# Mutating a minibinder against a SleB domain-containing cell wall hydrolase

The target is the cell wall hydrolase SleB domain-containing protein from Myida.

Target sequence: MLCRRDLLICCLHFSVVLSRSFDVNCIASCGDPSVDALARVVFGEARGEPYVGQLAVAYTVVNRVRHEAYPSSVAAVLAATWGSQKRHEYETLDIPSHDVAFNDAKQQLNKEFLSAVMAAREALCACAPDPTGCAVSFCAGAGCLQDNSYYIATNKIQIGNHNFACRVKASGK

Starting binder: MKFSEEQKENIAFVALFKVQEEAEEFPGEVEIELKVLGKELIFSLDTKDSNKEIYKKIVEKLQ

The two are predicted to dock like this:
């Protein structure tokens, strides 16, 4: 049908209302207590990235929890530091202006806040597939793509402005 | 049938997120249907309202 009557009505008397339908069982039932902490990391590391890139960053935390080289809880993964100055492995956690920006975005319920929280929930509760498969590392340059004596960088993928990589044991254990 | 308070908050969040995605393409009145635990929740919202106003309307409908 070409609805000529409806087109005329839309031009003169009739408003068109868009209708969209979404299945949200998984998100609605997600009660993970780590959502806020993970959302802060996603916001600070990836708020300017496409949503799939934000989801990828969220999944690096979830994947670290399952990986032998990392602590076994979200809280411990996020608290982890390196070097003599004890900097966080997720750099945003050392930048006070990122925390201020997240709190402002939360108060305004703006798109960047909503996206970060959605990505965190989807990763923590496995509501969407991991776009990286298994990544535990990400970087803007090439640093996260390098092998070391214990782990080989695999499944290398670029999403937005970040490179992502999985880590598997090198040959010979 | 009742959603927990946490579920209501999560549903309102998802609805607002979906409205914002629609607003980028189609500003104006939208109807969002969420399928949750065998129920269909229907929200008639205006993407030209502020996010806080839209969120408040969603929460009120979940009472």
């Amino acid at each position: 049908m070409l609805c000529r009557r409806d087109l005329l009505i839309c031009c003169l008397h009739f408003s068109v209302v868009l209708s969209r339908s979404f299945d949200v069982n998984c998100i609605a039932s997600c009660g993970d207590p780590s959502v806020d902490a993970l959302a802060r990391v996603v916001f600070g590391e990836a708020r300017g990235e496409p949503y799939v890139g934000q989801l990828a960053v969220a999944y690096t935390v979830v994947n670290r929890v399952r990986h032998e080289a990392y602590p076994s809880s979200v809280a411990a993964v996020l608290a982890a530091t390196w070097g003599s100055q004890k900097r966080h492995e997720y750099e945003t956690l050392d930048i006070p202006s990122h925390d201020v920006a997240f709190n402002d975005a939360k108060q305004q319920l703006n798109k960047e806040f909503l996206s970060a929280v959605m990505a965190a929930r989807e990763a923590l509760c496995a509501c969407a597939p991991d776009p990286t498969g298994c990544a535990v590392s990400f970087c803007a340059g090439a640093g996260c793509l390098q092998d070391n004596s214990y782990y080989i960088a695999t499944n290398k993928i670029q999403i937005g402005n970040h490179n992502f990589a999985c880590r598997v044991k090198a040959s010979g254990k | 049938m009742k959603f927990s308070e946490e579920q209501k908050e999560n549903i309102a969040f998802v609805a607002l997120f979906k409205v914002q995605e629609e607003a980028e393409e189609f500003p104006g009145e939208v109807e969002i249907e969420l399928k949750v635990l065998g129920k269909e929740l229907i929200f008639s919202l205006d993407t030209k309202d502020s996010n806080k106003e839209i969120y408040k309307k969603i929460v009120e409908k979940l009472q």

None of these binders has been made or tested, so every structure and binding effect here is a prediction.

## 1. E25T

E25T is predicted to be neutral relative to the starting binder, which remains the template (the best design so far). Binder position 25 lies in helix 1, and neither glutamate nor threonine makes lasting contact with the target, so losing the charge probably matters little.

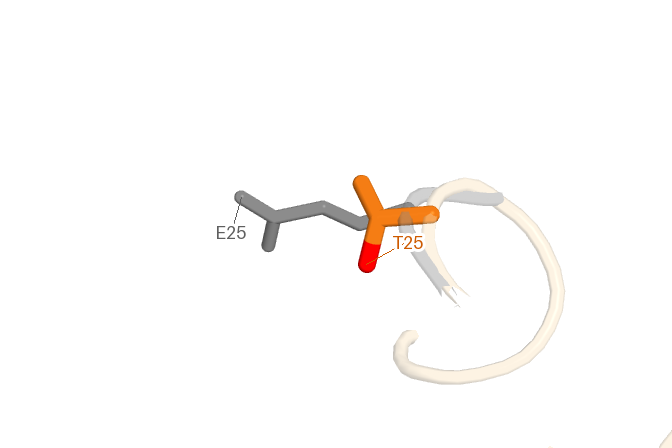
E25T, with no target residue near enough to draw; close-ups show the old side chain in gray, the new one in orange and target residues in blue. These views use one predicted model apiece and draw its polar contacts as dashes; a bond that most other predictions lack is treated as absent in the text.

## 2. E31I

The model predicts no real change in binding for E31I, and it is not kept. In binder strand 1, Glu31 hydrogen-bonds to target Ser19 and pairs its backbone with target Leu18 and Arg20. Isoleucine keeps the pairing and trades the Ser19 hydrogen bond for nonpolar contact with target Val17, apparently an even exchange.

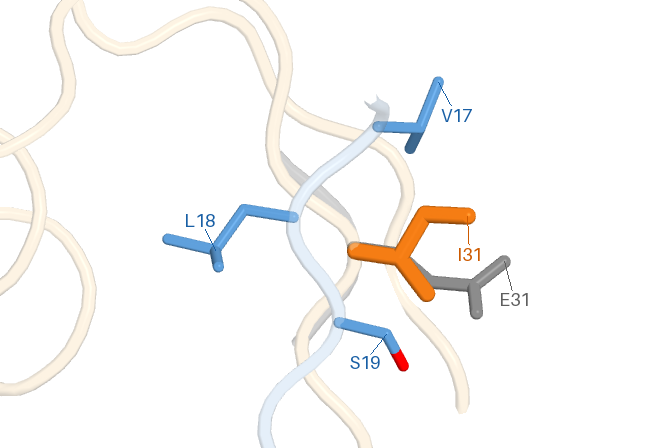
E31I with target Val17, Leu18 and Ser19.

## 3. E22L and E29I

This variant is predicted to bind better and becomes the template. In binder helix 1, Glu22 forms a salt bridge with target Arg20, whereas Leu22 rests against target Val17. In strand 1, Glu29 only grazes target Val17 and Leu18, and Ile29 has no persistent partner.

The binder also repositions. Its Asn10 gains packing with target Ile27 and Arg121, and its Phe17 with target Arg20, while its Val14, Lys18 and Phe26 each give up contact. A nonpolar residue may suit the surface near target Val17, but neither mutation can be credited alone.

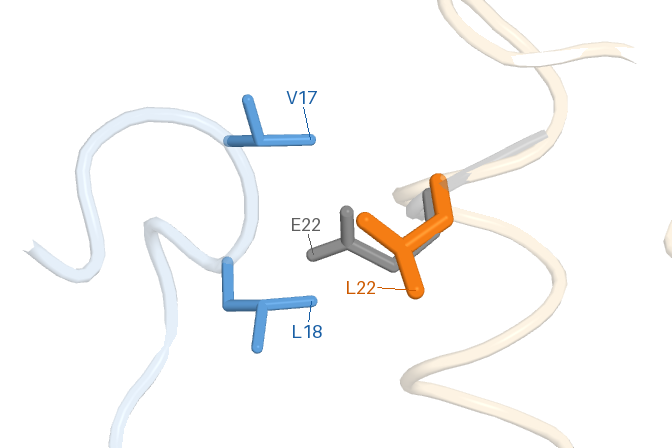
E22L with target Val17 and Leu18, the old binder overlaid on the new pose.

## 4. F17P

F17P is predicted to be strongly deleterious and is dropped. From binder helix 1, Phe17 reaches target Arg20, Phe22, Tyr51, Leu114, Ser115 and Met118. Proline retains only Leu114 and Met118. The binder moves, and its Asn10 loses hydrogen bonds to the backbone of target Ile27 and Cys30. Proline lacks the amide hydrogen a helix needs, so distortion probably adds to the cost of removing the ring.

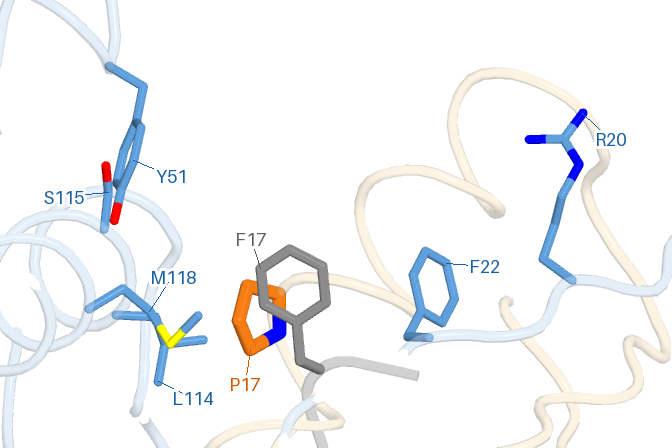
F17P with target Arg20, Phe22, Tyr51, Leu114, Ser115 and Met118.

## 5. V14I and K35A

Together, V14I and K35A are predicted to bind far worse, so the template stands. Binder Val14 in helix 1 sits against target Ile27, and Lys35 in strand 1 just brushes target Val24 and Asn25. The variant has no reliable modelled placement. Isoleucine might crowd a snug site, or alanine might weaken the strand, but the two effects cannot be separated.

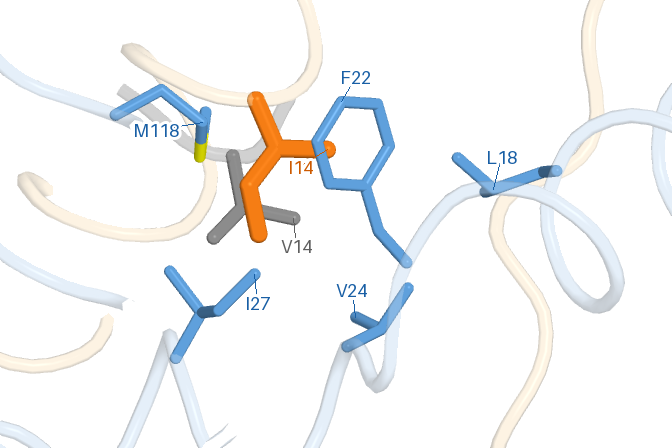
V14I with target Leu18, Phe22, Val24, Ile27 and Met118.

## 6. F17V and L37F

Predicted binding is about the same with F17V and L37F, and neither is carried forward. Of the broad target patch under binder Phe17, valine reaches only Phe22. In the loop after strand 1, binder Phe37 keeps the leucine's backbone hydrogen bond and packing with target Asn25, and adds target Ala28.

That gain may offset the loss at position 17, or the ring there may matter less than its contacts suggest. Either way, a smaller residue can be tolerated, which points to the backbone as proline's likely problem.

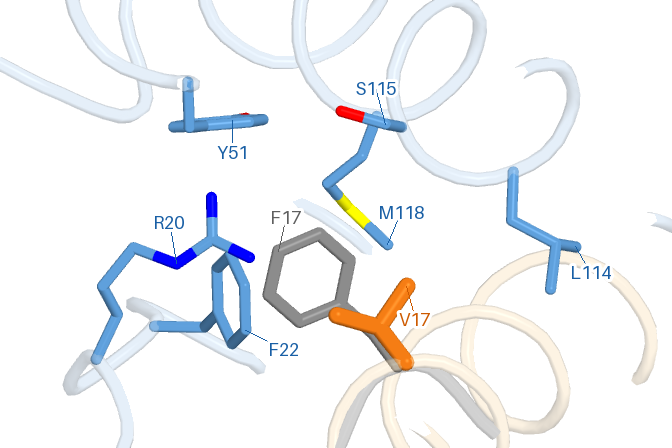
F17V with target Arg20, Phe22, Tyr51, Leu114, Ser115 and Met118.

## 7. E25D and V36Y

The E25D and V36Y variant is predicted to bind worse and is set aside. Binder Glu25 skims target Arg5 and Val17, while aspartate makes no regular contact. In strand 1, binder Val36 lies against target Val24. Tyrosine extends to target Asn25 and Ala28 and hydrogen-bonds to Ser29.

However, the binder shifts, and its Asn10 loses its bonds to the backbone of target Ile27 and Cys30. The bulky ring may win contacts by displacing more useful ones, though aspartate, a poor helix former, could contribute.

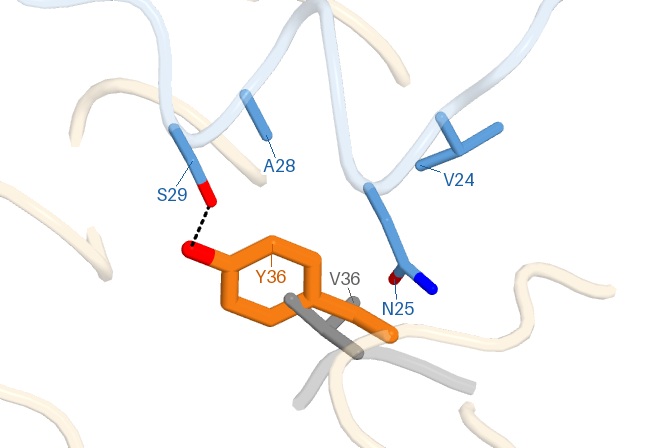
V36Y with target Val24, Asn25, Ala28 and Ser29.

## 8. E24F and N51L

Combining E24F with N51L is predicted to be deleterious, leaving the template unchanged. Binder Glu24 in helix 1 forms a salt bridge with target Lys111, and phenylalanine finds no substitute partner. In helix 2, binder Asn51 nestles against target Leu109 and hydrogen-bonds to its backbone. Leucine cannot make that bond and touches target Asn110 instead, as the binder moves. Either lost polar interaction could explain the decline.

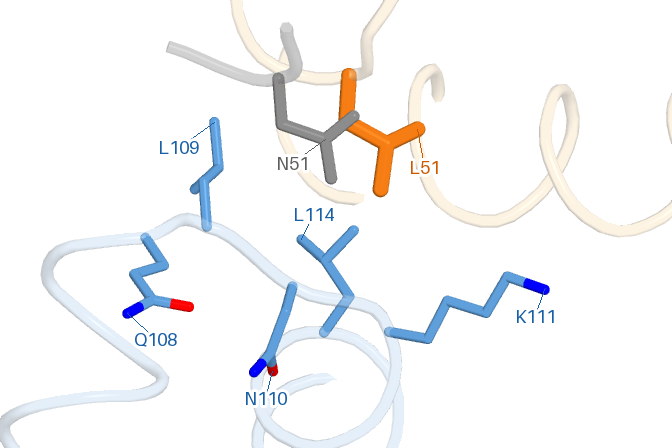
N51L with target Gln108, Leu109, Asn110, Lys111 and Leu114.

## 9. N51Y and K52N

With N51Y and K52N, both in binder helix 2, the design is predicted to bind worse and is not kept. The new tyrosine lies against target Leu109 and Asn110 but lacks the asparagine's bond to the Leu109 backbone. Binder Lys52 hydrogen-bonds to the backbone of target Gln107 and contacts Gln108, which the shorter asparagine hardly reaches.

The binder resettles, and its Phe13 and Phe17 lose some packing. Both replacements of Asn51 remove the same hydrogen bond, suggesting it is useful, although each comes with a second mutation.

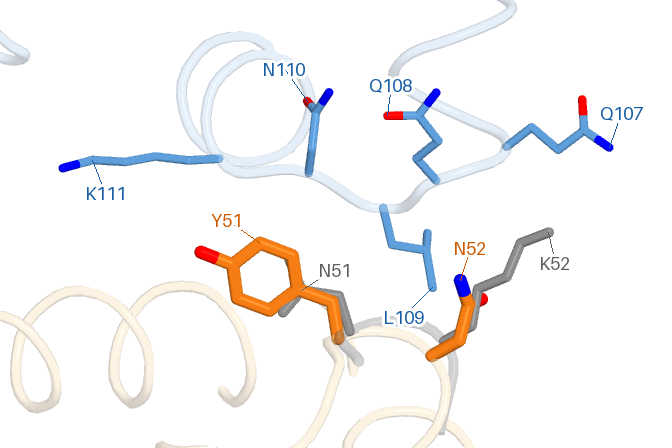
N51Y and K52N with target Gln107, Gln108, Leu109, Asn110 and Lys111.

## 10. K18V and E25V

K18V plus E25V is predicted to be neutral, so the template stays. In helix 1, binder Lys18 hydrogen-bonds to the backbone of target Arg20, whereas valine leans on target Leu18. Binder Val25 loses the glutamate's faint contacts. As the binder adjusts, its Gln20 gains bonds to the backbone of target Leu109 and Lys111, and its Lys52 releases target Gln107 and Gln108. The gains and losses seem to cancel.

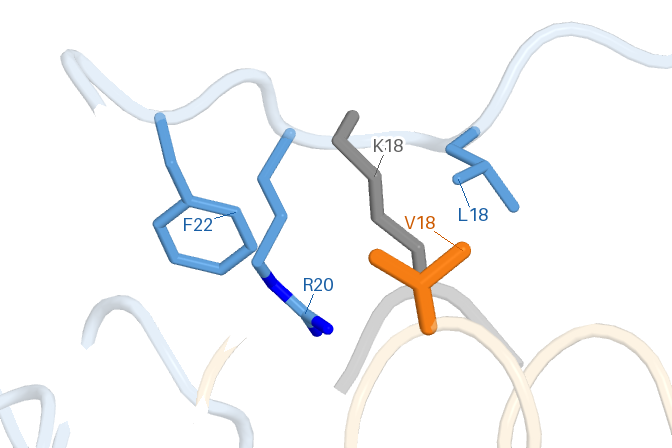
K18V with target Leu18, Arg20 and Phe22.

## 11. E6M

E6M is predicted to bind much worse and is discarded. Binder Glu6, early in helix 1, only skirts target Cys30 and Gly31, yet the methionine variant cannot be placed on the target with confidence. Such light contacts do not explain so large an effect.

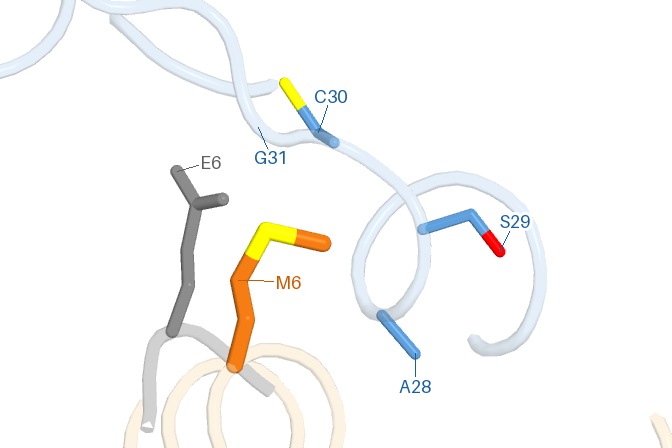
E6M with target Ala28, Ser29, Cys30 and Gly31.

## 12. E9L

The prediction for E9L is strongly deleterious, and the template is retained. Binder Glu9 in helix 1 has only marginal contact with target Arg121, and with leucine no dependable binding geometry emerges. Losing an acid near that arginine might remove a favorable attraction, though no salt bridge is modelled.

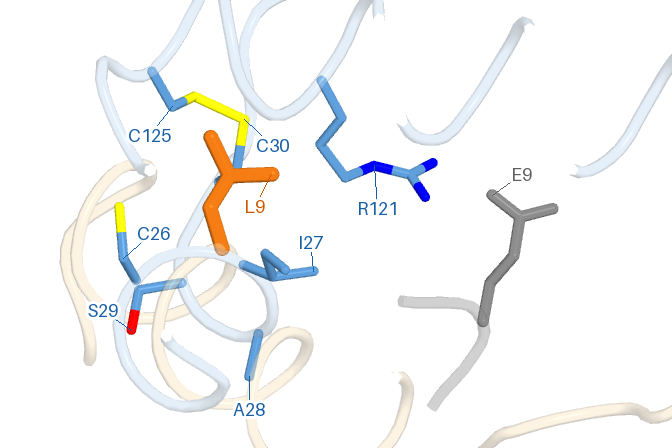
E9L overlaid on the template's pose, with target residues including Ile27, Cys30 and Arg121.

## 13. E21K

Far worse binding is predicted for E21K, which is also dropped. Binder Glu21 in helix 1 sits at the fringe of target Ser19 and Arg20, and the lysine variant's placement is uncertain. Reversing the charge beside an arginine could cause repulsion, but the sparse contacts leave this an inference.

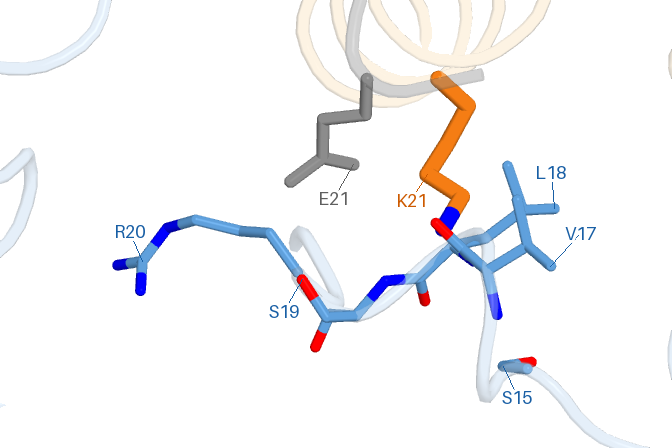
E21K overlaid on the template's pose, with target Ser15, Val17, Leu18, Ser19 and Arg20.

## 14. L22F

L22F is predicted to make little difference, so leucine stays. Binder Leu22 rests on target Val17, which phenylalanine only grazes. Binder Phe17 also loses target Arg20, and binder Lys52 its bond to target Gln107. These particular contacts appear dispensable, and the larger ring brings no evident advantage.

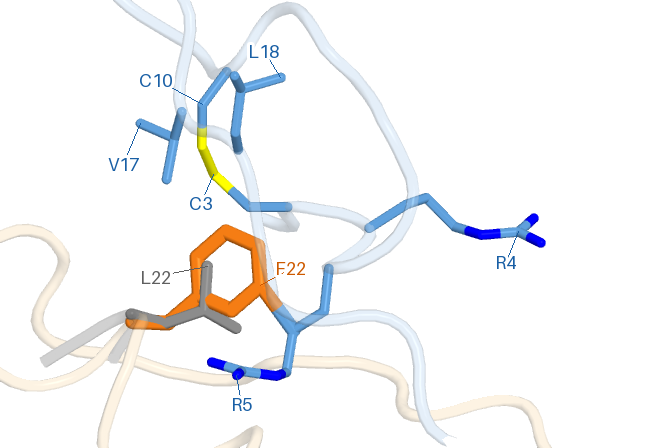
L22F with target residues including Arg5, Val17 and Leu18.

## 15. L16E and L22I

This pair of helix 1 mutations is predicted to bind far worse and is not adopted. In the template, binder Leu16 meets target Leu114 and binder Leu22 meets target Val17. The variant yields no trustworthy complex. Placing a charge against a leucine is the likelier culprit, since position 22 tolerates phenylalanine, but L16E is not isolated.

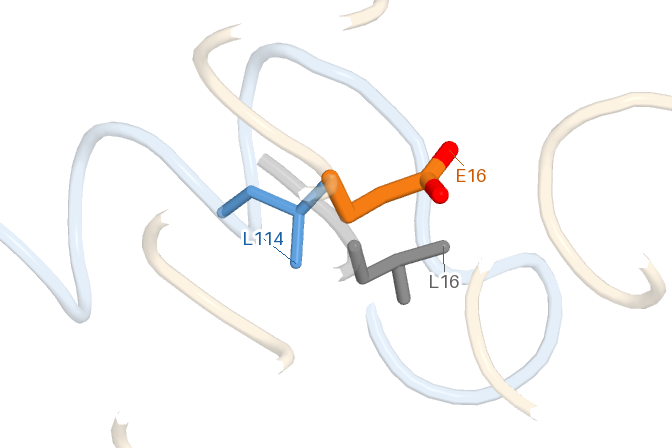
L16E with target Leu114.

## 16. L37M

L37M is predicted to be highly deleterious, and the template holds. Binder Leu37 lies against target Asn25 and bonds to it through the backbone. With methionine both interactions disappear and the binder changes position. Phenylalanine preserves them in variant 6, so keeping this loop attached may be what counts. Why methionine lets go is unclear.

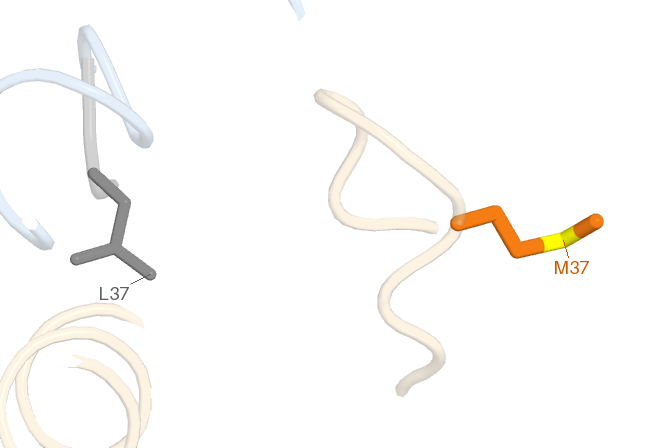
L37M, the old binder overlaid on the new pose, with no target residue near enough to draw.

## 17. E25W

No appreciable change in binding is predicted for E25W, and it is not kept. Binder Glu25 skims target Arg5 and Val17, while tryptophan reaches target Leu18. The binder shifts, gaining contact through its Val14, Lys18 and Gln20 but losing some through Asn10 and Phe17. Position 25 seems permissive, with even a large new contact giving no net benefit.

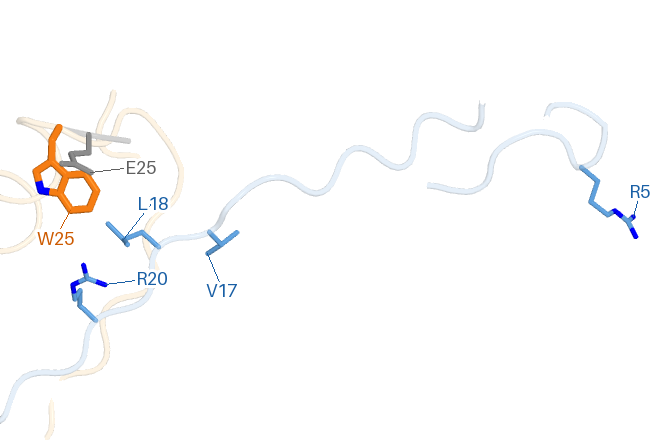
E25W with target Arg5, Val17, Leu18 and Arg20.

## 18. Q20L

Q20L is predicted to be beneficial and becomes the template. In helix 1, binder Gln20 only brushes target Leu114, whereas leucine settles against target Lys111. Binder Phe17 now reaches Lys111 too, while giving up target Arg20 and Tyr51, and binder Lys52 loses its bond to target Gln107.

Lysine has a long hydrocarbon stem beneath its charged tip. Leucine plausibly covers that stem while leaving the tip free for the salt bridge with binder Glu24, which persists.

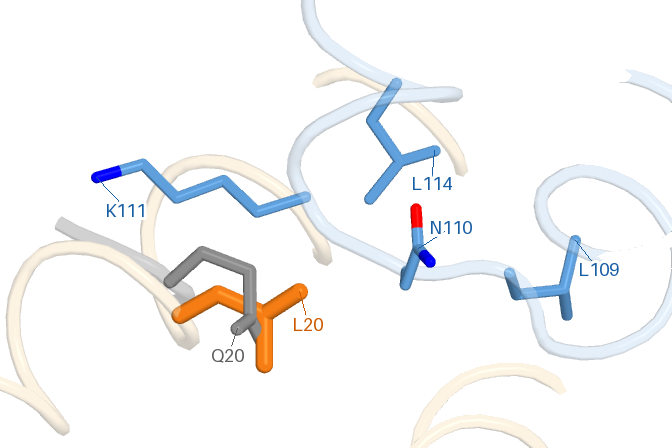
Q20L with target Leu109, Asn110, Lys111 and Leu114.

## The final design and what the target wants

The best design carries Q20L, E22L and E29I. It has a confidently modelled interface and is predicted to bind far better than the starting binder.

Final binder: MKFSEEQKENIAFVALFKVLELAEEFPGIVEIELKVLGKELIFSLDTKDSNKEIYKKIVEKLQ

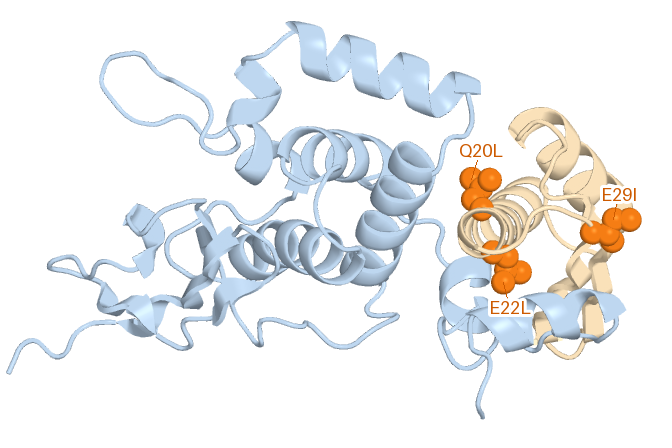
The final complex, with the target pale blue, the binder pale orange and the side chains changed from the start as orange spheres.

The predictions favor a nonpolar face on binder helix 1. Its Ile11 and Val14 cover target Ala28, Ile27 and Met118, while its Phe13, Leu16 and Phe17 gather around target Leu114. The clearest single gain is leucine at binder position 20, against target Lys111. Binder Leu22 and Ile29 help as a pair, although neither contacts the target steadily in the final model.

Around that face, the models favor well-placed polar groups. Binder Asn10, never mutated here, hydrogen-bonds to target Arg121 and the backbone of Ile27, Ala28 and Cys30. Binder Glu24 pairs with target Lys111, and binder Asn51 bonds to the backbone of target Leu109, with binder Tyr55 alongside. A compact binder Val36 against target Val24, followed by Leu37 holding target Asn25, also appears favorable.

The predictions argue against binder mutations F17P and L37M, and against E6M, E9L and E21K, even though those glutamates hardly touch the target. With less certainty, because they come from paired mutations, they disfavor a charge at binder position 16, extra bulk at 14 or 36, and replacing Asn51. Binder positions 25 and 31 look tolerant, but added contacts there bring no predicted gain.